User: The target is an immunity protein 63 domain-containing protein from Clostridia, possibly just one domain of it: MKQYEYIHPIDEMERITRKDFCEKFDEILDRVSEENIGFVITDSESNDVVLCPAHWLTFPLDNDFGCIINSAVRYAIGRHTYMPSVACDFVRKYINILDERTVEVMIEDIDKELKLGIAQEELWVGLRNELIDRKKHMKKWEASQSE

The starting design is a 93-residue minibinder: SDFFKEDPYGQIVDEPSLSERKKQFKELLQDFRDFLNDPDLSSEDVEVLKSFIKKTEKSLEKFDKNFFDTSLTPKFVQRPNGIIPDAIVFRLN

Predicted starting complex, target first:
């Protein structure tokens, strides 16, 4: 645990309550990345957490697992002009880390291909239904954030 | 209650340990290589997939330069429309 301290000692980090973090979520996240600082978020002595810039890990922000997958789906795999079963398997495997834009792009591309009468129609309809469910899940999370 | 249980924006994403993440990157790399073996790919699609393979390989190389203990299980905090995580969060205890 001590290795992460040499960038910004935990003892020197600003302490904020969980309530403060929730109320100032965007502001605190902007400060974390822009000021290259960490916070200790307190709730109880046994549940304190450290919030720090993502780039303090050994792999840079641009190597994020989700970033690579979402980009690959949008710009290569989601074009599904050549290998329906493999493309569907890939998307299904990683579906829970796809963002809203990627899900929408995939649904639109599937709808376009279905109008053209593609082979293996049942496969693409099945994937489309899973993507719609993924979109509903993301909408539930967004709604739960609205007061 | 536990901070990890009550995600205030639905943006705190459970992440595997760094060693588990390295394994996941290796699996992703293999998935891209398997995809690349399809004889029906256009040359344009081949080049785009190769670029994602290179990005994945670059990510794997960075695990050898880790400043954090690989047994850490950090969670990424990512805003809903973000591609790149804003922050990491991990327990003190």
């Amino acid at each position: 645990m001590k290795q992460y301290e040499y960038i910004h000692p935990i003892d020197e980090m600003e302490r904020i309550t969980r309530k403060d973090f929730c109320e100032k979520f965007d502001e605190i996240l902007d400060r974390v990345s822009e000021e290259n600082i960490g916070f200790v978020i307190t709730d109880s002595e046994s549940n304190d957490v450290v919030l720090c810039p993502a780039h303090w890990l050994t792999f840079p922000l641009d190597n994020d697992f989700g970033c690579i997958i979402n980009s690959a789906v949008r710009y290569a795999i989601g074009r599904h002009t050549y290998m329906p079963s493999v493309a569907c398997d890939f998307v299904r495997k990683y579906i829970n880390i796809l963002d809203e834009r990627t899900v929408e792009v995939m649904i639109e591309d599937i709808d376009k291909e279905l109008k053209l009468g593609i082979a293996q129609e049942e496969l693409w309809v099945g994937l489309r239904n899973e993507l719609i469910d993924r979109k509903k899940h993301m909408k539930k999370w967004e709604a739960s954030q609205s007061e | 209650s536990d901070f990890f249980k009550e995600d205030p924006y639905g943006q705190i994403v459970d992440e595997p340990s760094l060693s588990e993440r390295k394994k996941q990157f290796k699996e992703l790399l293999q998935d891209f290589r398997d995809f690349l073996n399809d004889p029906d790919l256009s040359s344009e699609d081949v080049e785009v997939l190769k670029s994602f393979i290179k990005k994945t390989e670059k990510s794997l190389e960075k695990f050898d330069k880790n400043f954090f203990d690989t047994s850490l299980t950090p969670k990424f905090v990512q805003r809903p429309n973000g591609i790149i995580p804003d922050a990491i969060v991990f327990r003190l205890n």

How does it sit?

Model: Its first helix lays F25, L28 and F32 against a helical target surface that includes F65, I68 and F90. Its third strand pairs with the backbone of target V50 and C52, and its loop residue R79 forms salt bridges with target D26 and D30. All structures and binding outcomes here are computed, not measured.

User: Assuming the F52V mutant were built, would it beat the starting design?

Model: Probably not; it is predicted to fall far short. Binder F52, in the second helix, rests on target S71 and A72. Valine may be too short to cover these small residues, but the mutant has no reliable modelled pose to confirm that.

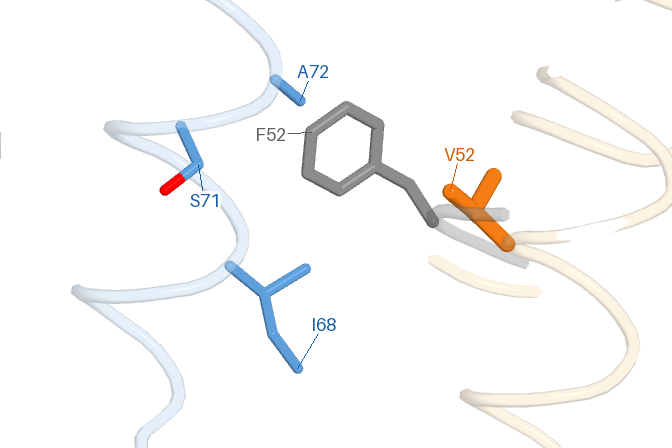
F52V laid onto the earlier pose, with the old side chain gray, the new one orange, and target I68, S71 and A72 blue. Here and below, any dashes link polar atoms that lie close in one sampled model; some don't hold up in repeat predictions, and the text doesn't count them.

User: F4R/Y9E/F52I: keep or toss?

Model: Toss; predicted binding is probably worse. Binder I52 meets target I68 and A72, while loop residue R4 finds no steady partner. Y9E brings a negative charge near target D133, which may repel it. The pose also shifts, trading binder E27's salt bridge to target K93 for one between binder E15 and target R134. No single mutation can be blamed.

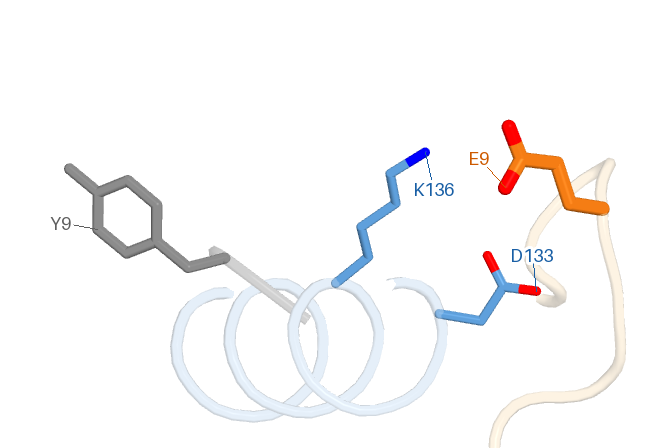
Y9E with target D133 and K136.

User: What's the verdict on T56E/F68H/D86N?

Model: Unfavourable, with far weaker predicted binding. In the starting binder's second helix, T56 grazes target I68 and F68 covers target Y4 and L57, while loop residue D86 meets target L29. More polar side chains may suit the helix's greasy surroundings poorly, though the mutant cannot be placed with confidence.

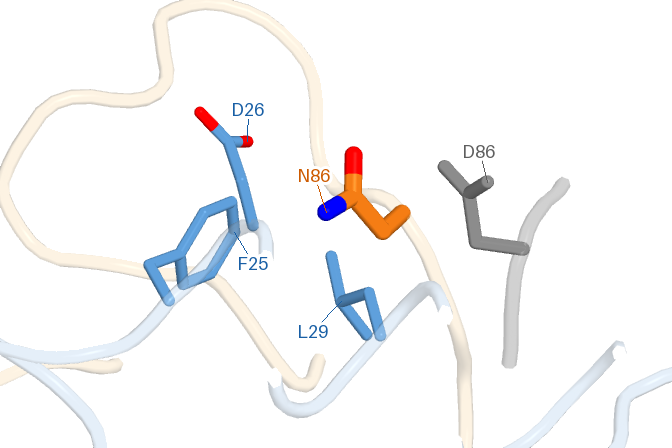
D86N laid onto the earlier pose, with target F25, D26 and L29.

User: Would D40I/F76H/A87V/R91S make a stronger or weaker binder?

Model: Stronger, by prediction, so it becomes the current lead. In the binder's third strand, A87 touches only target L51, whereas V87 also reaches L29 and V32. Binder loop residue I40 picks up target Y82, H76 gives up the contact with target L57, and S91 stays peripheral. Valine suits strands and plausibly fills its hydrophobic patch better, but the pose shifts and its contribution is not isolated.

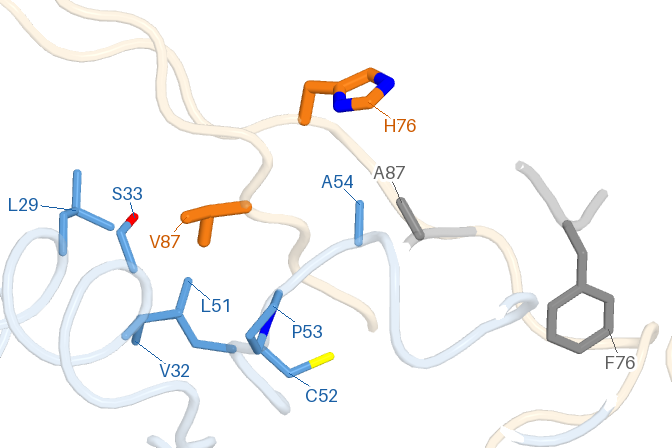
A87V and F76H, with target residues including L29, V32 and L51.

User: Would R79K beat the current lead?

Model: Probably not; it is expected to bind more weakly. Lysine in this binder loop keeps the salt bridge to target D30 but loses arginine's hydrogen bond to the backbone of target L29, and the pose moves. This suggests that arginine's reach and extra hydrogen-bond donors matter beyond its charge.

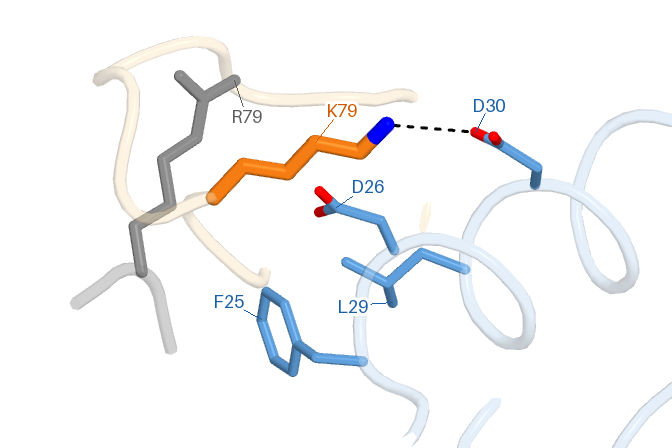
R79K with target F25, D26, L29 and D30.

User: Keep or toss D38K?

Model: Keep; predicted binding improves, and the mutation joins the current lead. Neither side chain at this binder loop position has a steady target partner, so the contacts don't explain the gain. Reversing a charge in an acidic stretch of the binder could help electrostatically.

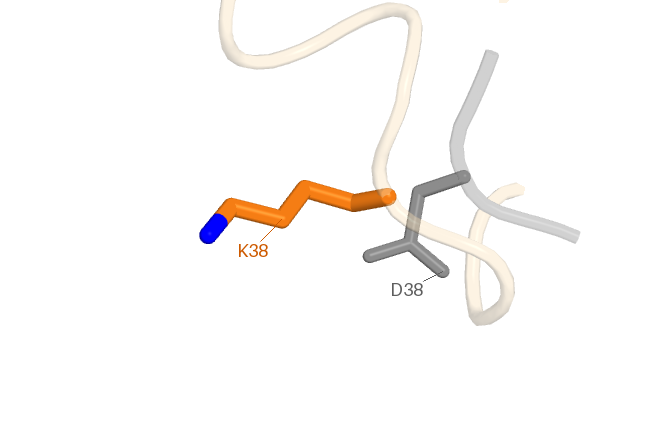
D38K, with no target residue close enough to draw.

User: What's the verdict on L28F/E44K/R79K/F90Y?

Model: Unfavourable: computed binding is much weaker, with no dependable pose. Binder L28 nestles among target F65, I68, I69 and Y94, where phenylalanine may not fit. E44K puts a positive charge where the binder had a salt bridge to target R79, and F90Y adds a hydroxyl to a strand residue lying on target V50. Only R79K is also predicted to hurt on its own.

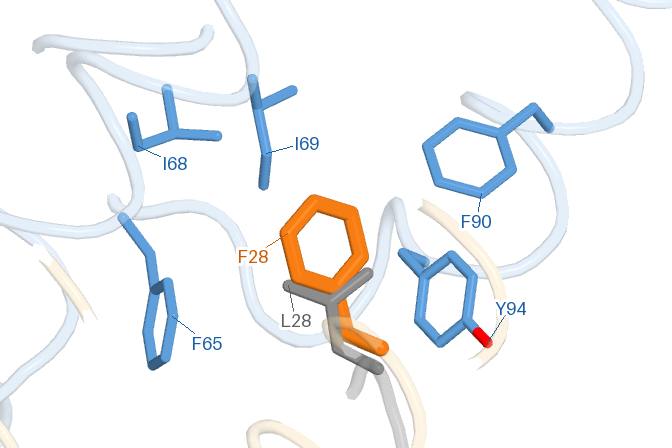
L28F with target F65, I68, I69, F90 and Y94.

User: If D7N were made, would the binder be stronger or weaker?

Model: Weaker, in the prediction. Binder loop residue D7 has no steady contact, while N7 touches target F25, and binder E6 gains a salt bridge to target R18. These added contacts leave the decline unexplained.

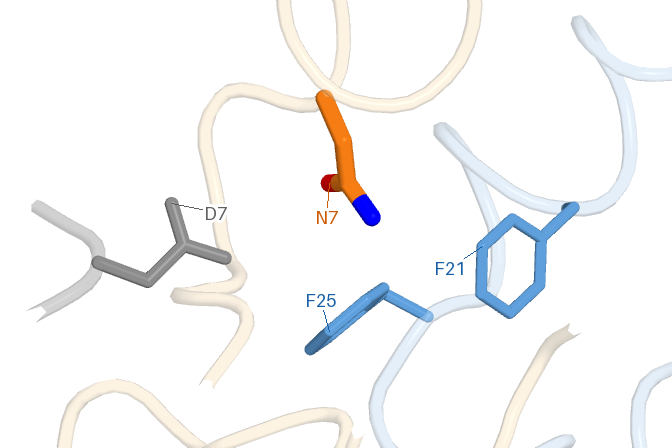
D7N with target F21 and F25.

User: Assuming E44D/R79P/V89F were built, would it outdo the current lead?

Model: Probably not; its modelled binding is far poorer. V89F extends the binder strand's reach from target V49 to F21, I41 and L51 as well. However, the shorter binder D44 loses the salt bridge to target R79, and binder P79 loses the links to target L29 and D30. The pose shifts too. The lost polar contacts may outweigh the added packing, or the large ring may itself displace the binder.

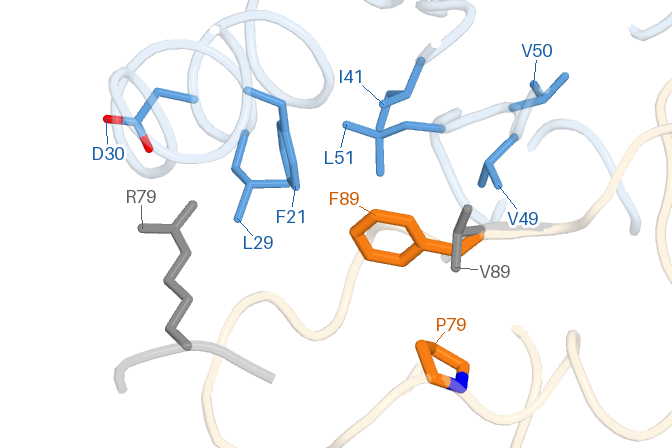
V89F and R79P, with target residues including F21, L29, D30, V49 and L51.

User: L28Y/L41E/E44D: keep or toss?

Model: Toss; predicted binding drops sharply, and no trustworthy pose emerges. Tyrosine brings bulk and a hydroxyl into binder L28's largely hydrophobic site. L41E charges a loop residue that skims target M83, and E44D shortens the partner of target R79. Any of these could contribute.

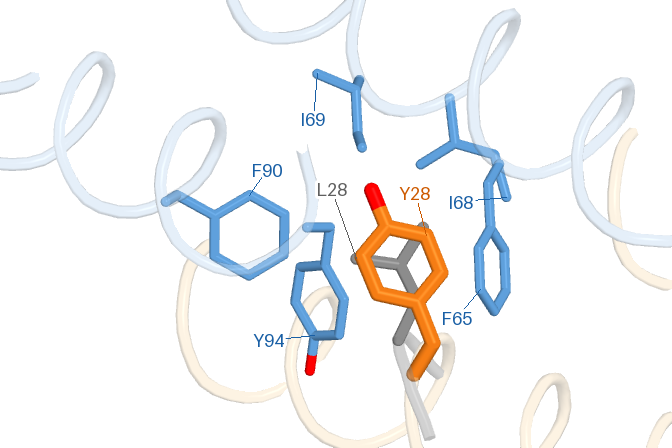
L28Y with target F65, I68, I69, F90 and Y94.

User: What's the verdict on F25Q/L28I/L41E/E44I?

Model: Unfavourable, with much weaker binding expected. Binder F25 lies against target L61, D64 and F65, and glutamine removes its aromatic surface. L28I moves the side-chain branch nearer the helix backbone, L41E again adds charge, and E44I cannot form a salt bridge with target R79. With the mutant's placement uncertain, these are only possible causes.

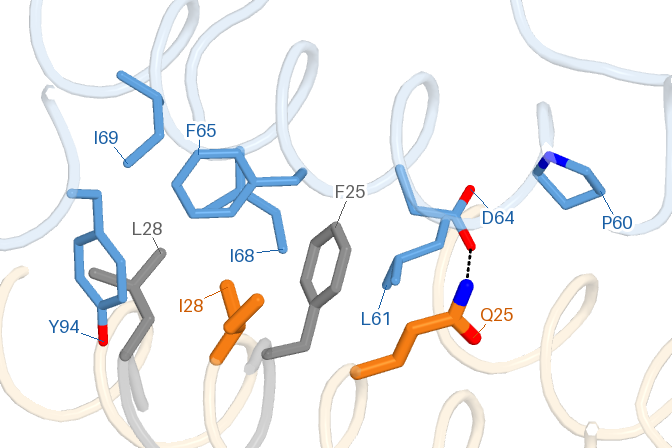
L28I and F25Q, with target residues including L61, F65, I68 and Y94.

User: Is S17N/R21I/R79M/P80E stronger or weaker?

Model: Far weaker, as modelled. Binder I21, in the first helix, touches target T58 and L61 but gives up the salt bridge to target D62. Binder M79 leans on target F25 in place of the links to target L29 and D30. Neither N17 nor E80 holds a steady contact. Losing both arginines' charge pairs is a plausible cause.

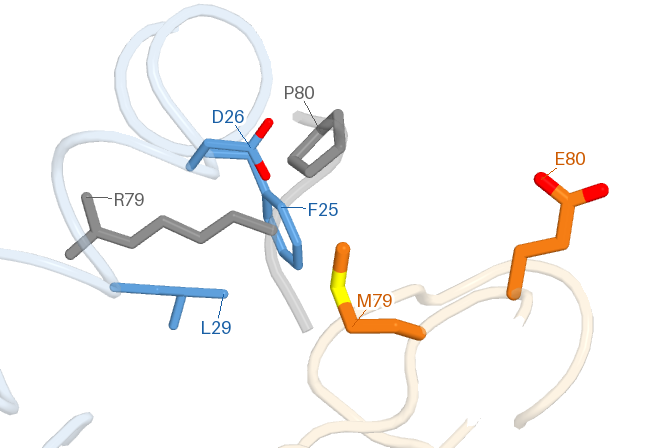
R79M and P80E with target F25, D26 and L29.

User: Would S17R/L18I/F63I beat the current lead?

Model: Most likely, yes; predicted binding improves, making this the current lead. In the binder's first helix, R17 reaches target T58 where serine had no steady partner, and position 18 moves from target L57 to L61. In the second helix, I63 keeps phenylalanine's contact with target L61. Binder R21 also gains packing against target D62 and F65. The helices may seat better here, though the credit belongs to the set.

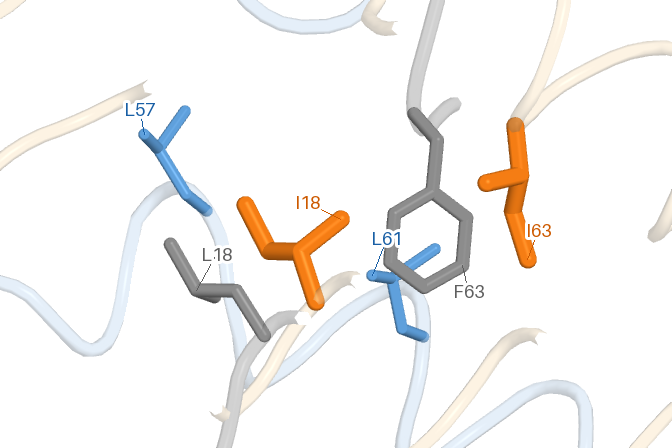
L18I and F63I with target L57 and L61.

User: I40G/E47K/I88V: keep or toss?

Model: Either; predicted binding is about the same, so the current lead stays. Binder V88 preserves the strand's backbone hydrogen bond to target C52 and its packing on target A54 and L57, which may be why the smaller residue is tolerated. Binder I40 has no steady contact in the current lead, G40 only brushes target Y82, and position 47 has no regular partner either way.

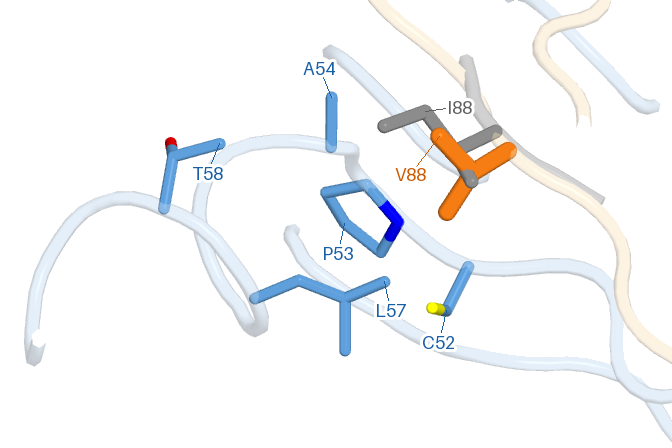
I88V with target residues including C52, A54 and L57.

User: What's the verdict on K62R?

Model: Neutral. Computed binding is essentially unchanged, and the mutation is not carried forward. Both residues form a salt bridge from the binder's second helix to target D64, so either positive side chain seems to serve.

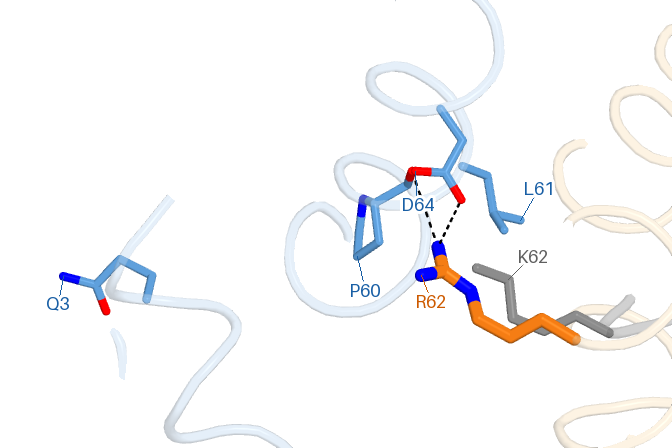
K62R with target Q3, P60, L61 and D64.

User: Would D64N in the binder make it stronger or weaker?

Model: Weaker, according to the prediction. Neither aspartate nor asparagine at this second-helix position makes steady contact with the target, so the interface offers no explanation. The charge might matter within the binder itself.

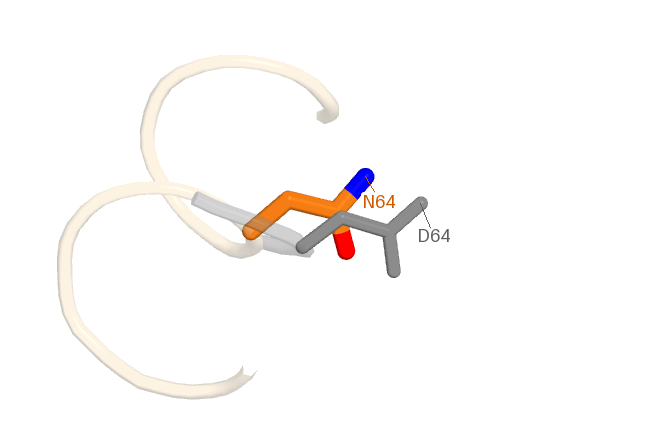
Binder D64N, with no target residue near enough to draw.

User: Which design comes out best overall?

Model: The one carrying D40I/F76H/A87V/R91S, D38K and S17R/L18I/F63I: SDFFKEDPYGQIVDEPRISERKKQFKELLQDFRDFLNKPILSSEDVEVLKSFIKKTEKSLEKIDKNFFDTSLTPKHVQRPNGIIPDVIVFSLN

It is predicted to bind far better than the start, with a confidently modelled interface.

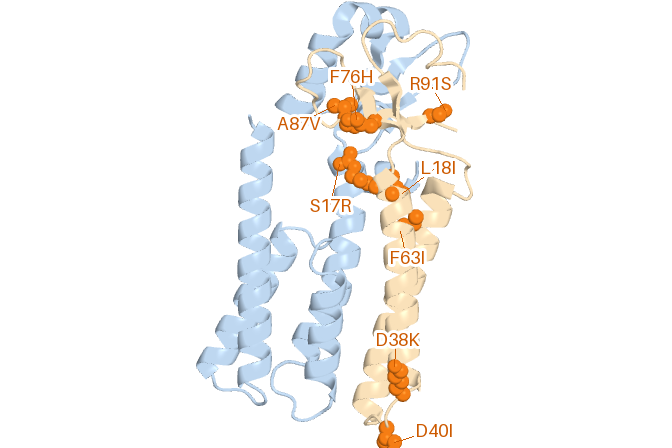
The final complex, with the target pale blue, the binder pale orange, and side chains that differ from the start as orange spheres.

User: What does this target want from a binder?

Model: The predictions favor hydrophobic cover on two surfaces. On the target's helical face, binder F25, L28 and F32 cover the region around target F65 and I68, and binder I18 and I63 meet target L61. Binder position 52 seems to need a large side chain such as phenylalanine over target S71 and A72. Along the target's strand, binder I88 and F90 pair with the backbone of target C52 and V50. Branched hydrophobic residues appear to suit this stretch of the binder, with valine at 87 and isoleucine or valine at 88.

They also favor keeping the surrounding charge pairs: binder R21 with target D62, binder E44 with target R79, binder lysine or arginine at 62 with target D64, and specifically arginine at binder 79 with target D26 and D30. Away from steady contacts, they prefer binder K38, D7 and D64, for unclear reasons.

The clearest mutations to avoid are F52V, R79K, D7N and D64N, each predicted to weaken binding alone. Every mutant replacing binder L28 or E44 also has far poorer predicted binding, although those changes always come with others.